# Fitting a minibinder to a STAS-like domain

How does a small protein cover a surface where greasy side chains sit among charges and hydroxyl groups? Burying hydrocarbon is favorable, but a polar group stripped of water needs a new partner. A helix and its neighboring loops pose that problem on our target, a STAS-like domain-containing protein from Pasteurella multocida.

Target sequence: MKRKQMTNEIKIYVKDFSDDPFGRDDNDGPFNGDKFRREYLSDAFKKFDKIIVDFDGLQAFPGTSFIGSAFVGLMTIDKIPYQTILSKLEVLPKDSVYPETVKIILNTQRHLTIGRL

Starting 74-residue binder: MSIVEWAKELMRKGLLEEEKDEENPKRKTYQYKSEDGRYILFVIMYKKEVVAMTYDPKLGEFVENALFPEELLN

Computed backbone of the complex, before any changes:
Amino acid sequence: MKRKQMTNEIKIYVKDFSDDPFGRDDNDGPFNGDKFRREYLSDAFKKFDKIIVDFDGLQAFPGTSFIGSAFVGLMTIDKIPYQTILSKLEVLPKDSVYPETVKIILNTQRHLTIGRL
Amino acid sequence: MSIVEWAKELMRKGLLEEEKDEENPKRKTYQYKSEDGRYILFVIMYKKEVVAMTYDPKLGEFVENALFPEELLN
Repeated sequence: MKRKQMTNEIKIYVKDFSDDPFGRDDNDGPFNGDKFRREYLSDAFKKFDKIIVDFDGLQAFPGTSFIGSAFVGLMTIDKIPYQTILSKLEVLPKDSVYPETVKIILNTQRHLTIGRL
Repeated sequence: MSIVEWAKELMRKGLLEEEKDEENPKRKTYQYKSEDGRYILFVIMYKKEVVAMTYDPKLGEFVENALFPEELLN
């Protein structure tokens, strides 16, 4: 129904936060997933229709603690619904393990957001 | 046993259940639930890289992960 419209979108490169991000929160180190969420993702999900997160250029795999704090925290802390995150988020590179990695983590931990905090 | 050794053993035994990635057919995803129900292993393969992630449903957390070359599964 809606014609193709300009969508507000933002592209966020994880390497702009750190080229070696790691860990859940400040107890693990300075470039952790909770900080990435607070500084890059929380406002983006409130302000934009599409959020592209690009993992290209990192020195190492950031790990499930980083990805979990960053993305599951949008549900558990920022209270953004799971389906809203799925509809707005795109993970790059498409030709990598990252899109499915983020999808599995979000899906597996989605139940943490419903009335259980 | 390391998550890499565990993924290798499960692949060798044919116990990893493949799920096709409908968005990218070249990316292969596998899952295994341990017999005691304690852990779920996820394995993602693309372009000779492997991500393995162990989820503990009792804790509600991923408790181990690794990115490693596909050769380590053989």

All structures here are computer models, and all binding effects are predicted from them rather than measured. In each round, a script makes three swaps in the incumbent, the best binder so far, so an outcome rarely points to one swap.

## Round 1: D21N, Y55F, L67M

Problem: Binder Asp21 sits near the target's like-charged Glu100, while Tyr55 touches target Thr108 and Gln109, and Leu67 meets target Phe61. What do three conservative swaps do?

Solution: Predicted affinity holds about level, and the incumbent stays. Asn21 makes no lasting contact, Phe55 keeps only Thr108, and Met67 still meets Phe61. Small gains and losses may cancel.

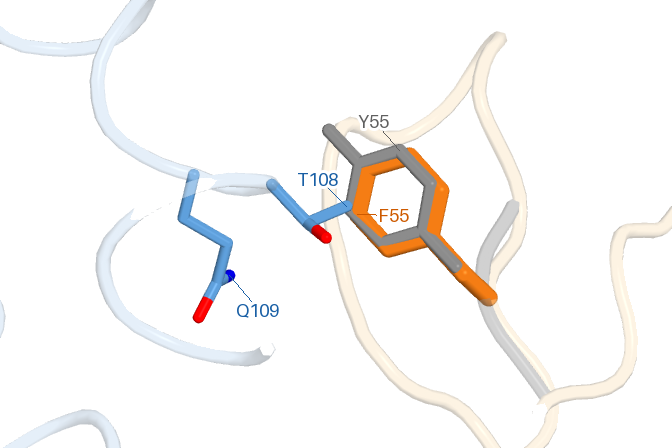
Y55F beside target Thr108 and Gln109, with the old side chain gray, the new one orange and target residues blue. These views use one predicted model apiece and draw its polar contacts as dashes; the discussion ignores those that don't recur across predictions.

## Round 2: I44Q, Y46A, F62V

Problem: The binder's strand residues Ile44 and Phe62 lie against the target helix, and Tyr46 hydrogen-bonds to target Asp95. How do smaller or more polar replacements fare?

Solution: The design ranks far lower. Gln44 hydrogen-bonds to target Thr101, but Ala46 loses Asp95 and Val62 reaches only target Thr64. Lost hydrophobic packing probably outweighs the new bonds.

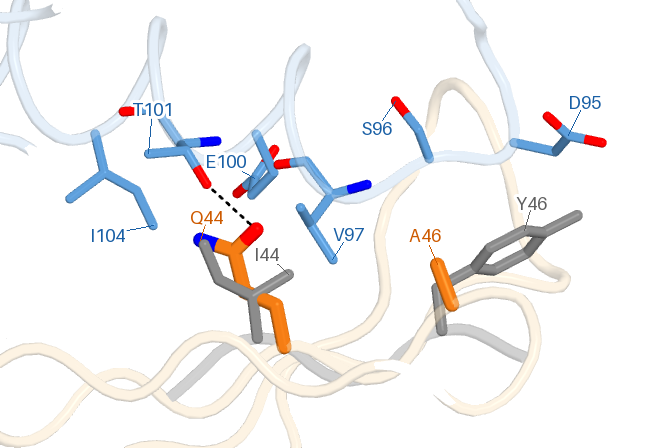
I44Q and Y46A with target Asp95, Val97, Thr101 and Ile104.

## Round 3: E49A, V51L, G60L

Problem: Binder Glu49 grazes target Val97, Val51 nestles against target Phe61 and Val97, and Gly60's backbone hydrogen-bonds to target Gln109. What happens with an alanine and two leucines?

Solution: Predicted affinity falls sharply, and no reliable binding geometry emerges. Leucine may crowd position 51 or strain a backbone suited to glycine.

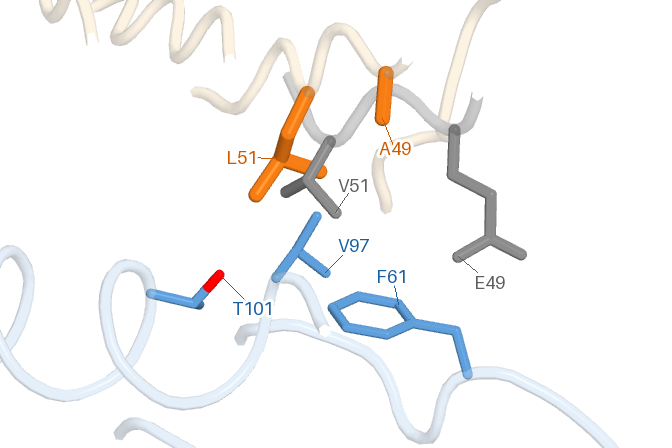
V51L and E49A near target Phe61, Val97 and Thr101.

## Round 4: Y55F, N65I, L67M

Problem: On the binder's fourth strand, Asn65 touches target Phe61, Gly63 and Thr64, hydrogen-bonding to the last. What if it becomes isoleucine, alongside two swaps from round 1?

Solution: This variant ranks much lower. Ile65 keeps the packing but cannot form the hydrogen bond, while Phe55 and Met67 retain their neighbors. Those two were tolerated earlier, so suspicion falls on N65I.

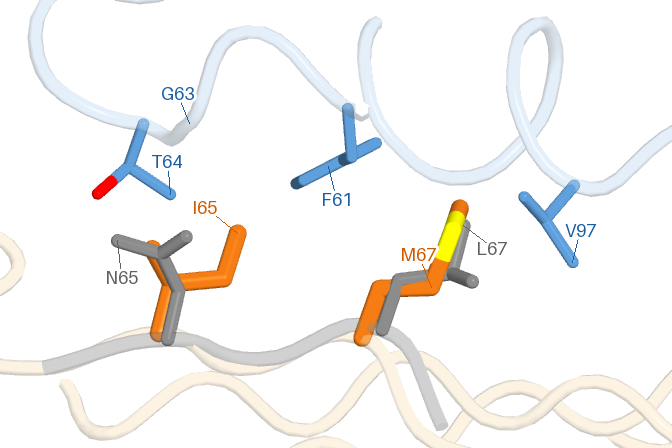
N65I and L67M against target Phe61, Gly63 and Thr64.

## Round 5: Y46R, N65L, L67V

Problem: Binder Tyr46 covers target Asp95 and Ser96, while Asn65 and Leu67 share target Phe61. How do arginine and two aliphatic residues compare?

Solution: They rank far lower, without a trustworthy model of the complex. Like isoleucine, Leu65 has no polar group to offer target Thr64, which may contribute.

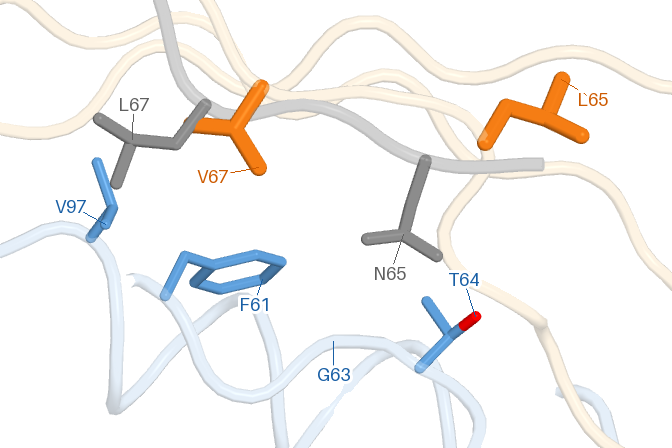
N65L and L67V overlaid on the incumbent's pose, near target Phe61 and Thr64.

## Round 6: F42L, E49R, M53P

Problem: Binder Phe42 rests on target Ile104 and Thr108, Glu49 skims target Val97, and Met53 spans target Thr64, Thr101, Ile104 and Ile105. What follows from leucine, arginine and proline?

Solution: Predicted affinity falls steeply, and the binder's placement is uncertain. Proline lacks a backbone NH and could disrupt the third strand.

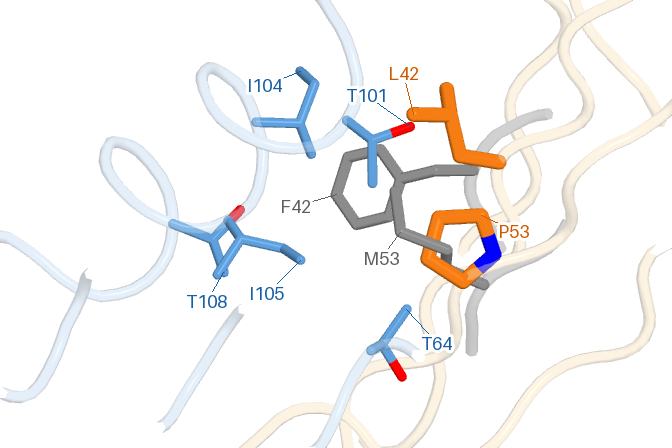
M53P and F42L with target Thr101, Ile104, Ile105 and Thr108.

## Round 7: E19R, Y46F, N65D

Problem: The binder's loop residue Glu19 has no steady partner, whereas Tyr46 and Asn65 hydrogen-bond to target Asp95 and Thr64, respectively. What comes of changing two charges and removing a hydroxyl?

Solution: Predicted affinity rises, and all three swaps carry forward. Arg19 brushes target Ile104, and Phe46 keeps its packing without the hydrogen bond. Asp65 bonds to both the side chain and backbone of Thr64. A carboxylate is a good acceptor for both, which plausibly helps, though no swap is isolated.

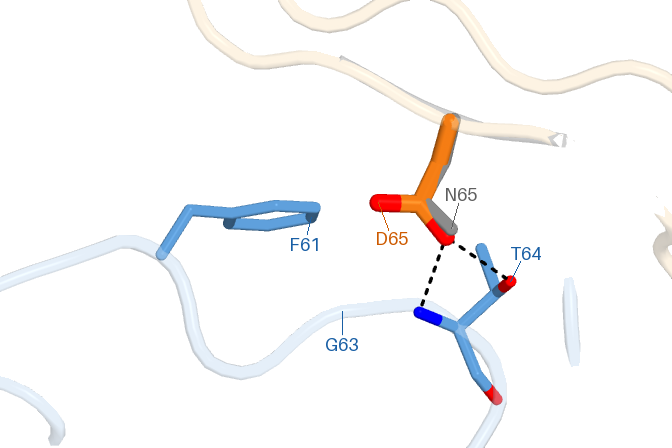
N65D beside target Phe61, Gly63 and Thr64.

## Round 8: F42M, Y55F, L67I

Problem: In the new incumbent, Phe42 touches target Ile104, Tyr55 target Thr108 and Gln109, and Leu67 target Phe61. Does hydrophobic shape matter?

Solution: The variant ranks far lower. Met42 shifts to Thr108, Phe55 loses Gln109, and Ile67 adds target Val97. Binder Arg27 also loses its hydrogen bonds to the target backbone, suggesting a wider shift in fit.

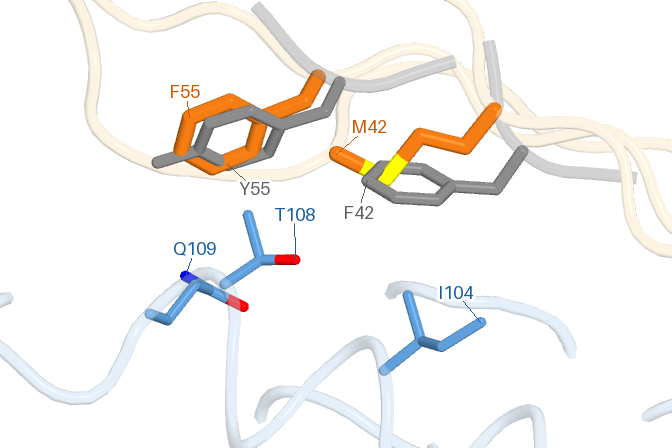
Y55F and F42M with target Ile104, Thr108 and Gln109.

## Round 9: E61D, F62D, D65S

Problem: Along the binder's fourth strand, Glu61 hardly reaches the target, Phe62 covers target Thr64, Ile105, Thr108 and Gln109, and Asp65 bonds to Thr64. How do shorter polar residues do?

Solution: Predicted affinity falls a long way. Asp61 stays peripheral, Asp62 hydrogen-bonds to target Thr64 and Ser65, and the binder's Ser65 contacts only Thr64. These bonds apparently cannot replace a ring covering the helix.

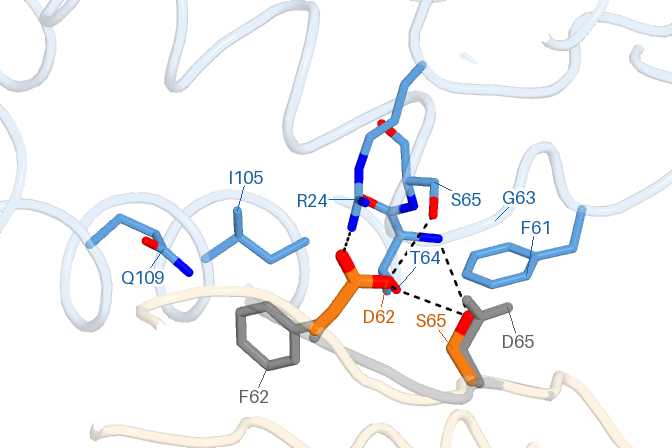
F62D and D65S among target Thr64, Ser65, Ile105 and Gln109.

## Round 10: R27Q, V51Y, G60E

Problem: Binder Arg27 hydrogen-bonds to the backbone of target Lys94 and Ser96, Val51 meets target Phe61 and Val97, and Gly60 bonds to target Gln109. What if the first shrinks and the others grow?

Solution: The design ranks lower. Gln27 loses those backbone bonds, though Glu60 keeps its own. Tyr51 reaches target Thr64 and Thr101, perhaps displacing binder Asp65, which loses packing and a hydrogen bond.

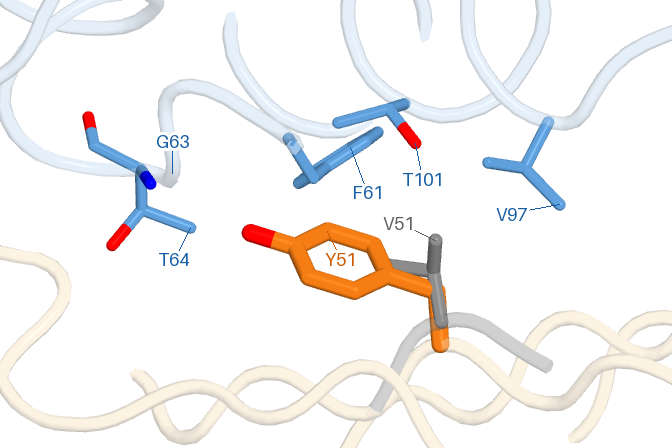
V51Y with target Phe61, Thr64, Val97 and Thr101.

## Round 11: D21A, N24M, V51L

Problem: Binder Asp21 lies near target Glu100, Asn24 grazes target Lys94 and Asp95, and Val51 sits against target Phe61 and Val97. What does a greasier trio bring?

Solution: A large fall in predicted affinity. Ala21 and Met24 make little or no contact, and Leu51 adds target Thr101. Binder Glu22 now approaches the like-charged Glu100, but the contacts don't clearly explain so big a loss.

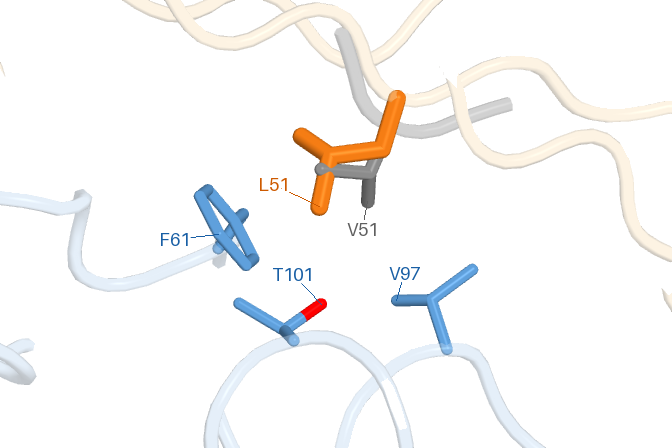
V51L against target Phe61, Val97 and Thr101.

## Round 12: E23D, F46Y, D65A

Problem: Binder Glu23 skims target Lys94 and Pro99, Phe46 covers target Asp95 and Ser96, and Asp65 bonds to target Thr64. Where do two trims and a restored hydroxyl rank?

Solution: Lower than the incumbent. Asp23 pairs with target Lys103 but nears target Glu100, and Tyr46 regains its Asp95 bond. Ala65 merely touches Thr64, making its lost hydrogen bonds a likely cost.

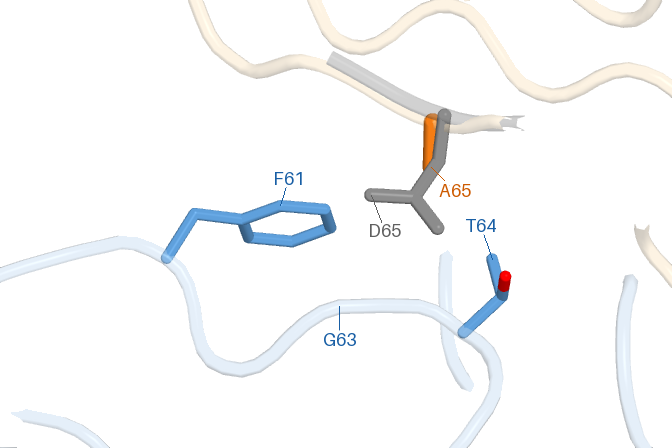
D65A beside target Phe61, Gly63 and Thr64.

## Round 13: I44K, F46S, V51D

Problem: Binder Ile44 and Val51 both contact target Val97, with Phe46 on neighboring Asp95 and Ser96. How does this patch respond to two charges and a serine?

Solution: Predicted affinity falls heavily, with no dependable pose. Burying charges against hydrocarbon is probably expensive.

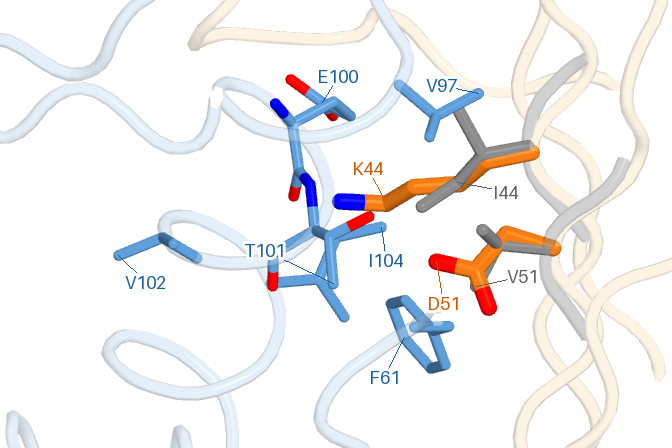
V51D and I44K overlaid on the incumbent's pose, near target Phe61, Val97 and Ile104.

## Round 14: T29S, K47H, L67N

Problem: On the binder's first strand, Thr29 lightly touches target Glu100 and Ile104. Its loop residue Lys47 grazes target Asp95, and Leu67 meets target Phe61. What do serine, histidine and asparagine change?

Solution: This design ranks higher and becomes the incumbent. Ser29 hydrogen-bonds to Glu100, His47 has no steady partner, and Asn67 retains Phe61. Binder Arg19 now forms a salt bridge with Glu100 and lies against Ile104, while binder Asn24 bonds to target Lys94's backbone. Better pairing around Glu100 may explain the gain.

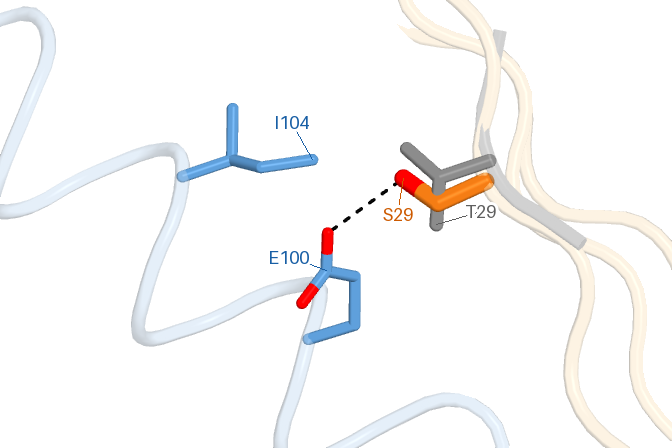
T29S with target Glu100 and Ile104.

## Round 15: E22K, F42N, F46I

Problem: Binder Glu22 makes no lasting contact, Phe42 touches target Ile104, and Phe46 covers target Asp95 and Ser96. What if the charge flips and both rings go?

Solution: Predicted affinity falls markedly. Lys22 stays unengaged, Asn42 keeps Ile104, and Ile46 adds target Val97. Despite new polar contacts elsewhere, binder Arg19 loses target Glu100 and Ile104, so the rings may support the surrounding fit.

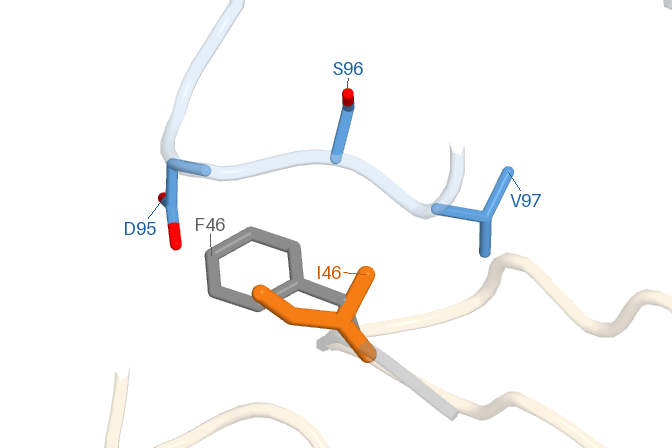
F46I beside target Asp95, Ser96 and Val97.

## Round 16: N24F, F42Q, V51T

Problem: Binder Asn24 hydrogen-bonds to target Lys94 and Asp95, while Phe42 and Val51 meet hydrophobic target residues. What does reversing this polarity pattern do?

Solution: The variant ranks far lower and cannot be placed with confidence. Phe24's side chain cannot make those bonds, and Gln42 and Thr51 probably suit greasy neighbors poorly.

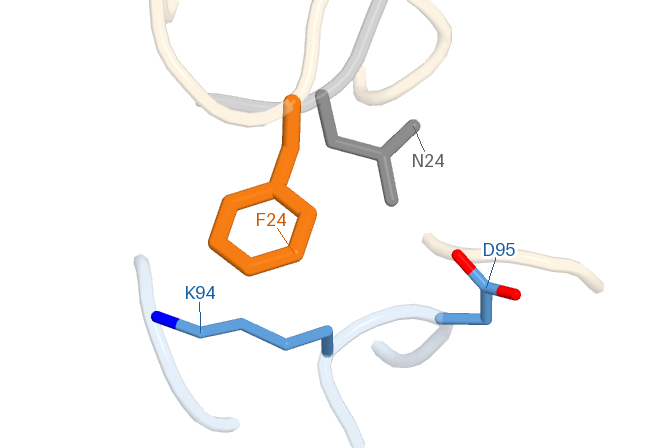
N24F overlaid on the incumbent's pose, near target Lys94 and Asp95.

## Round 17: R19Y, F46Y, H47K

Problem: Binder Arg19 engages target Glu100 and Ile104, Phe46 rests on target Asp95 and Ser96, and His47 is free. How do two tyrosines and a lysine compare?

Solution: Predicted affinity falls. Tyr46 preserves the packing, but neither Tyr19 nor Lys47 holds a target contact. The missing salt bridge is the likeliest cause.

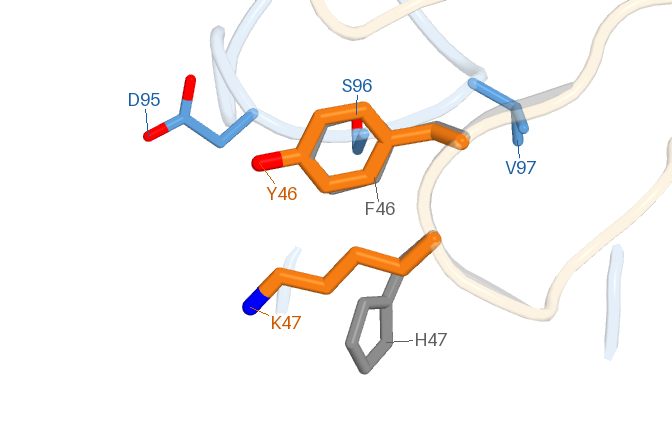
F46Y and H47K near target Asp95, Ser96 and Val97.

## Round 18: K8R, N24H, F46Y

Problem: Lys8, in the binder's helix, has no steady target contact, while Asn24 and Phe46 engage the target's Lys94 to Ser96 loop. What do chemically similar replacements do?

Solution: The ranking is essentially unchanged, so the incumbent remains. Arg8 stays free, His24 bonds only to target Asp95, and Tyr46 packs as before. Either ring seems acceptable at 46.

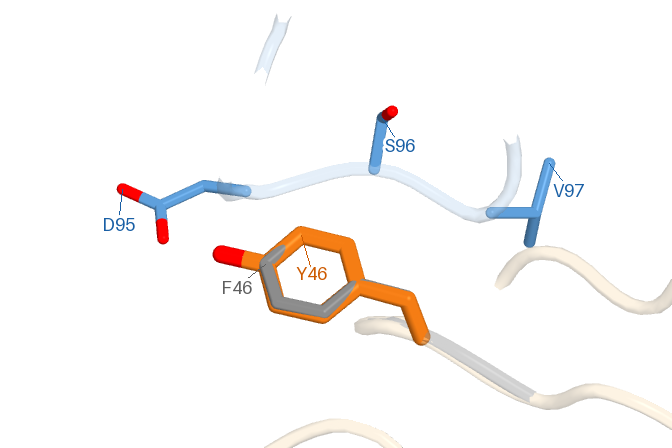
F46Y with target Asp95, Ser96 and Val97.

## Round 19: F46Y, V51H, L59T

Problem: Binder Phe46 covers target Asp95 and Ser96, Val51 meets target Phe61 and Val97, and loop residue Leu59 has no steady partner. What about tyrosine, histidine and threonine?

Solution: The design ranks lower. Tyr46 and Thr59 behave like their predecessors. His51 adds target Thr101 and bonds to target Thr64, while binder Asp65 loses packing. As in round 10, a ring at 51 may crowd it.

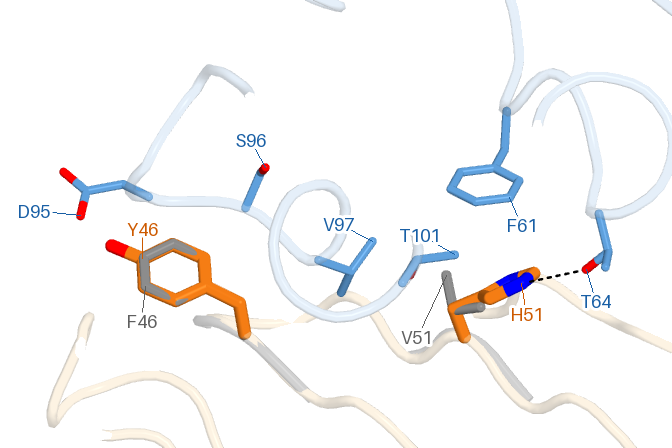
V51H and F46Y among target Phe61, Thr64, Asp95 and Val97.

## What this target wants

The best design comes from round 14. It ranks above the start, has a confidently predicted interface, and carries E19R, T29S, Y46F, K47H, N65D and L67N.

Final sequence: MSIVEWAKELMRKGLLEERKDEENPKRKSYQYKSEDGRYILFVIMFHKEVVAMTYDPKLGEFVEDANFPEELLN

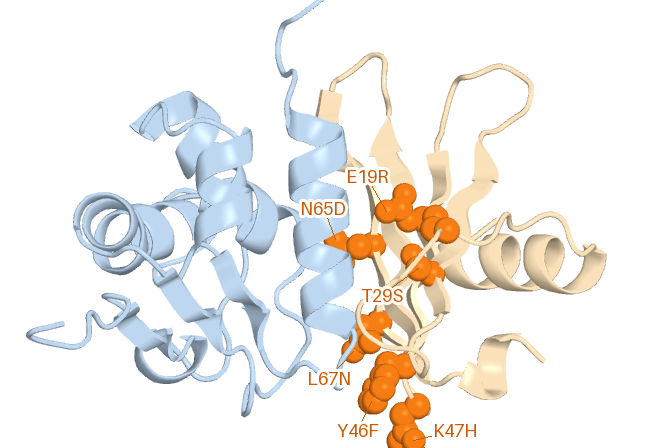
The final complex, with the target pale blue, the binder pale orange and side chains changed from the start as orange spheres.

The predictions favor a hydrophobic center of binder Phe42, Ile44, Met53 and Phe62 against the target helix, with compact Val51 beside target Phe61 and Val97. Position 46 does best with an aromatic ring over target Asp95 and Ser96, while position 67 appears more forgiving.

Around that center, they favor matched polar partners: binder Asp65 for target Thr64, binder Arg19 and Ser29 for target Glu100, and binder Asn24 and Arg27 for the target's Lys94 to Ser96 loop.

They disfavor polar or charged residues in the center, proline in a strand, extra bulk at 51 and nonpolar side chains at 65, although each lesson is inferred from grouped swaps. In these models, a new hydrogen bond is most promising when the existing packing survives.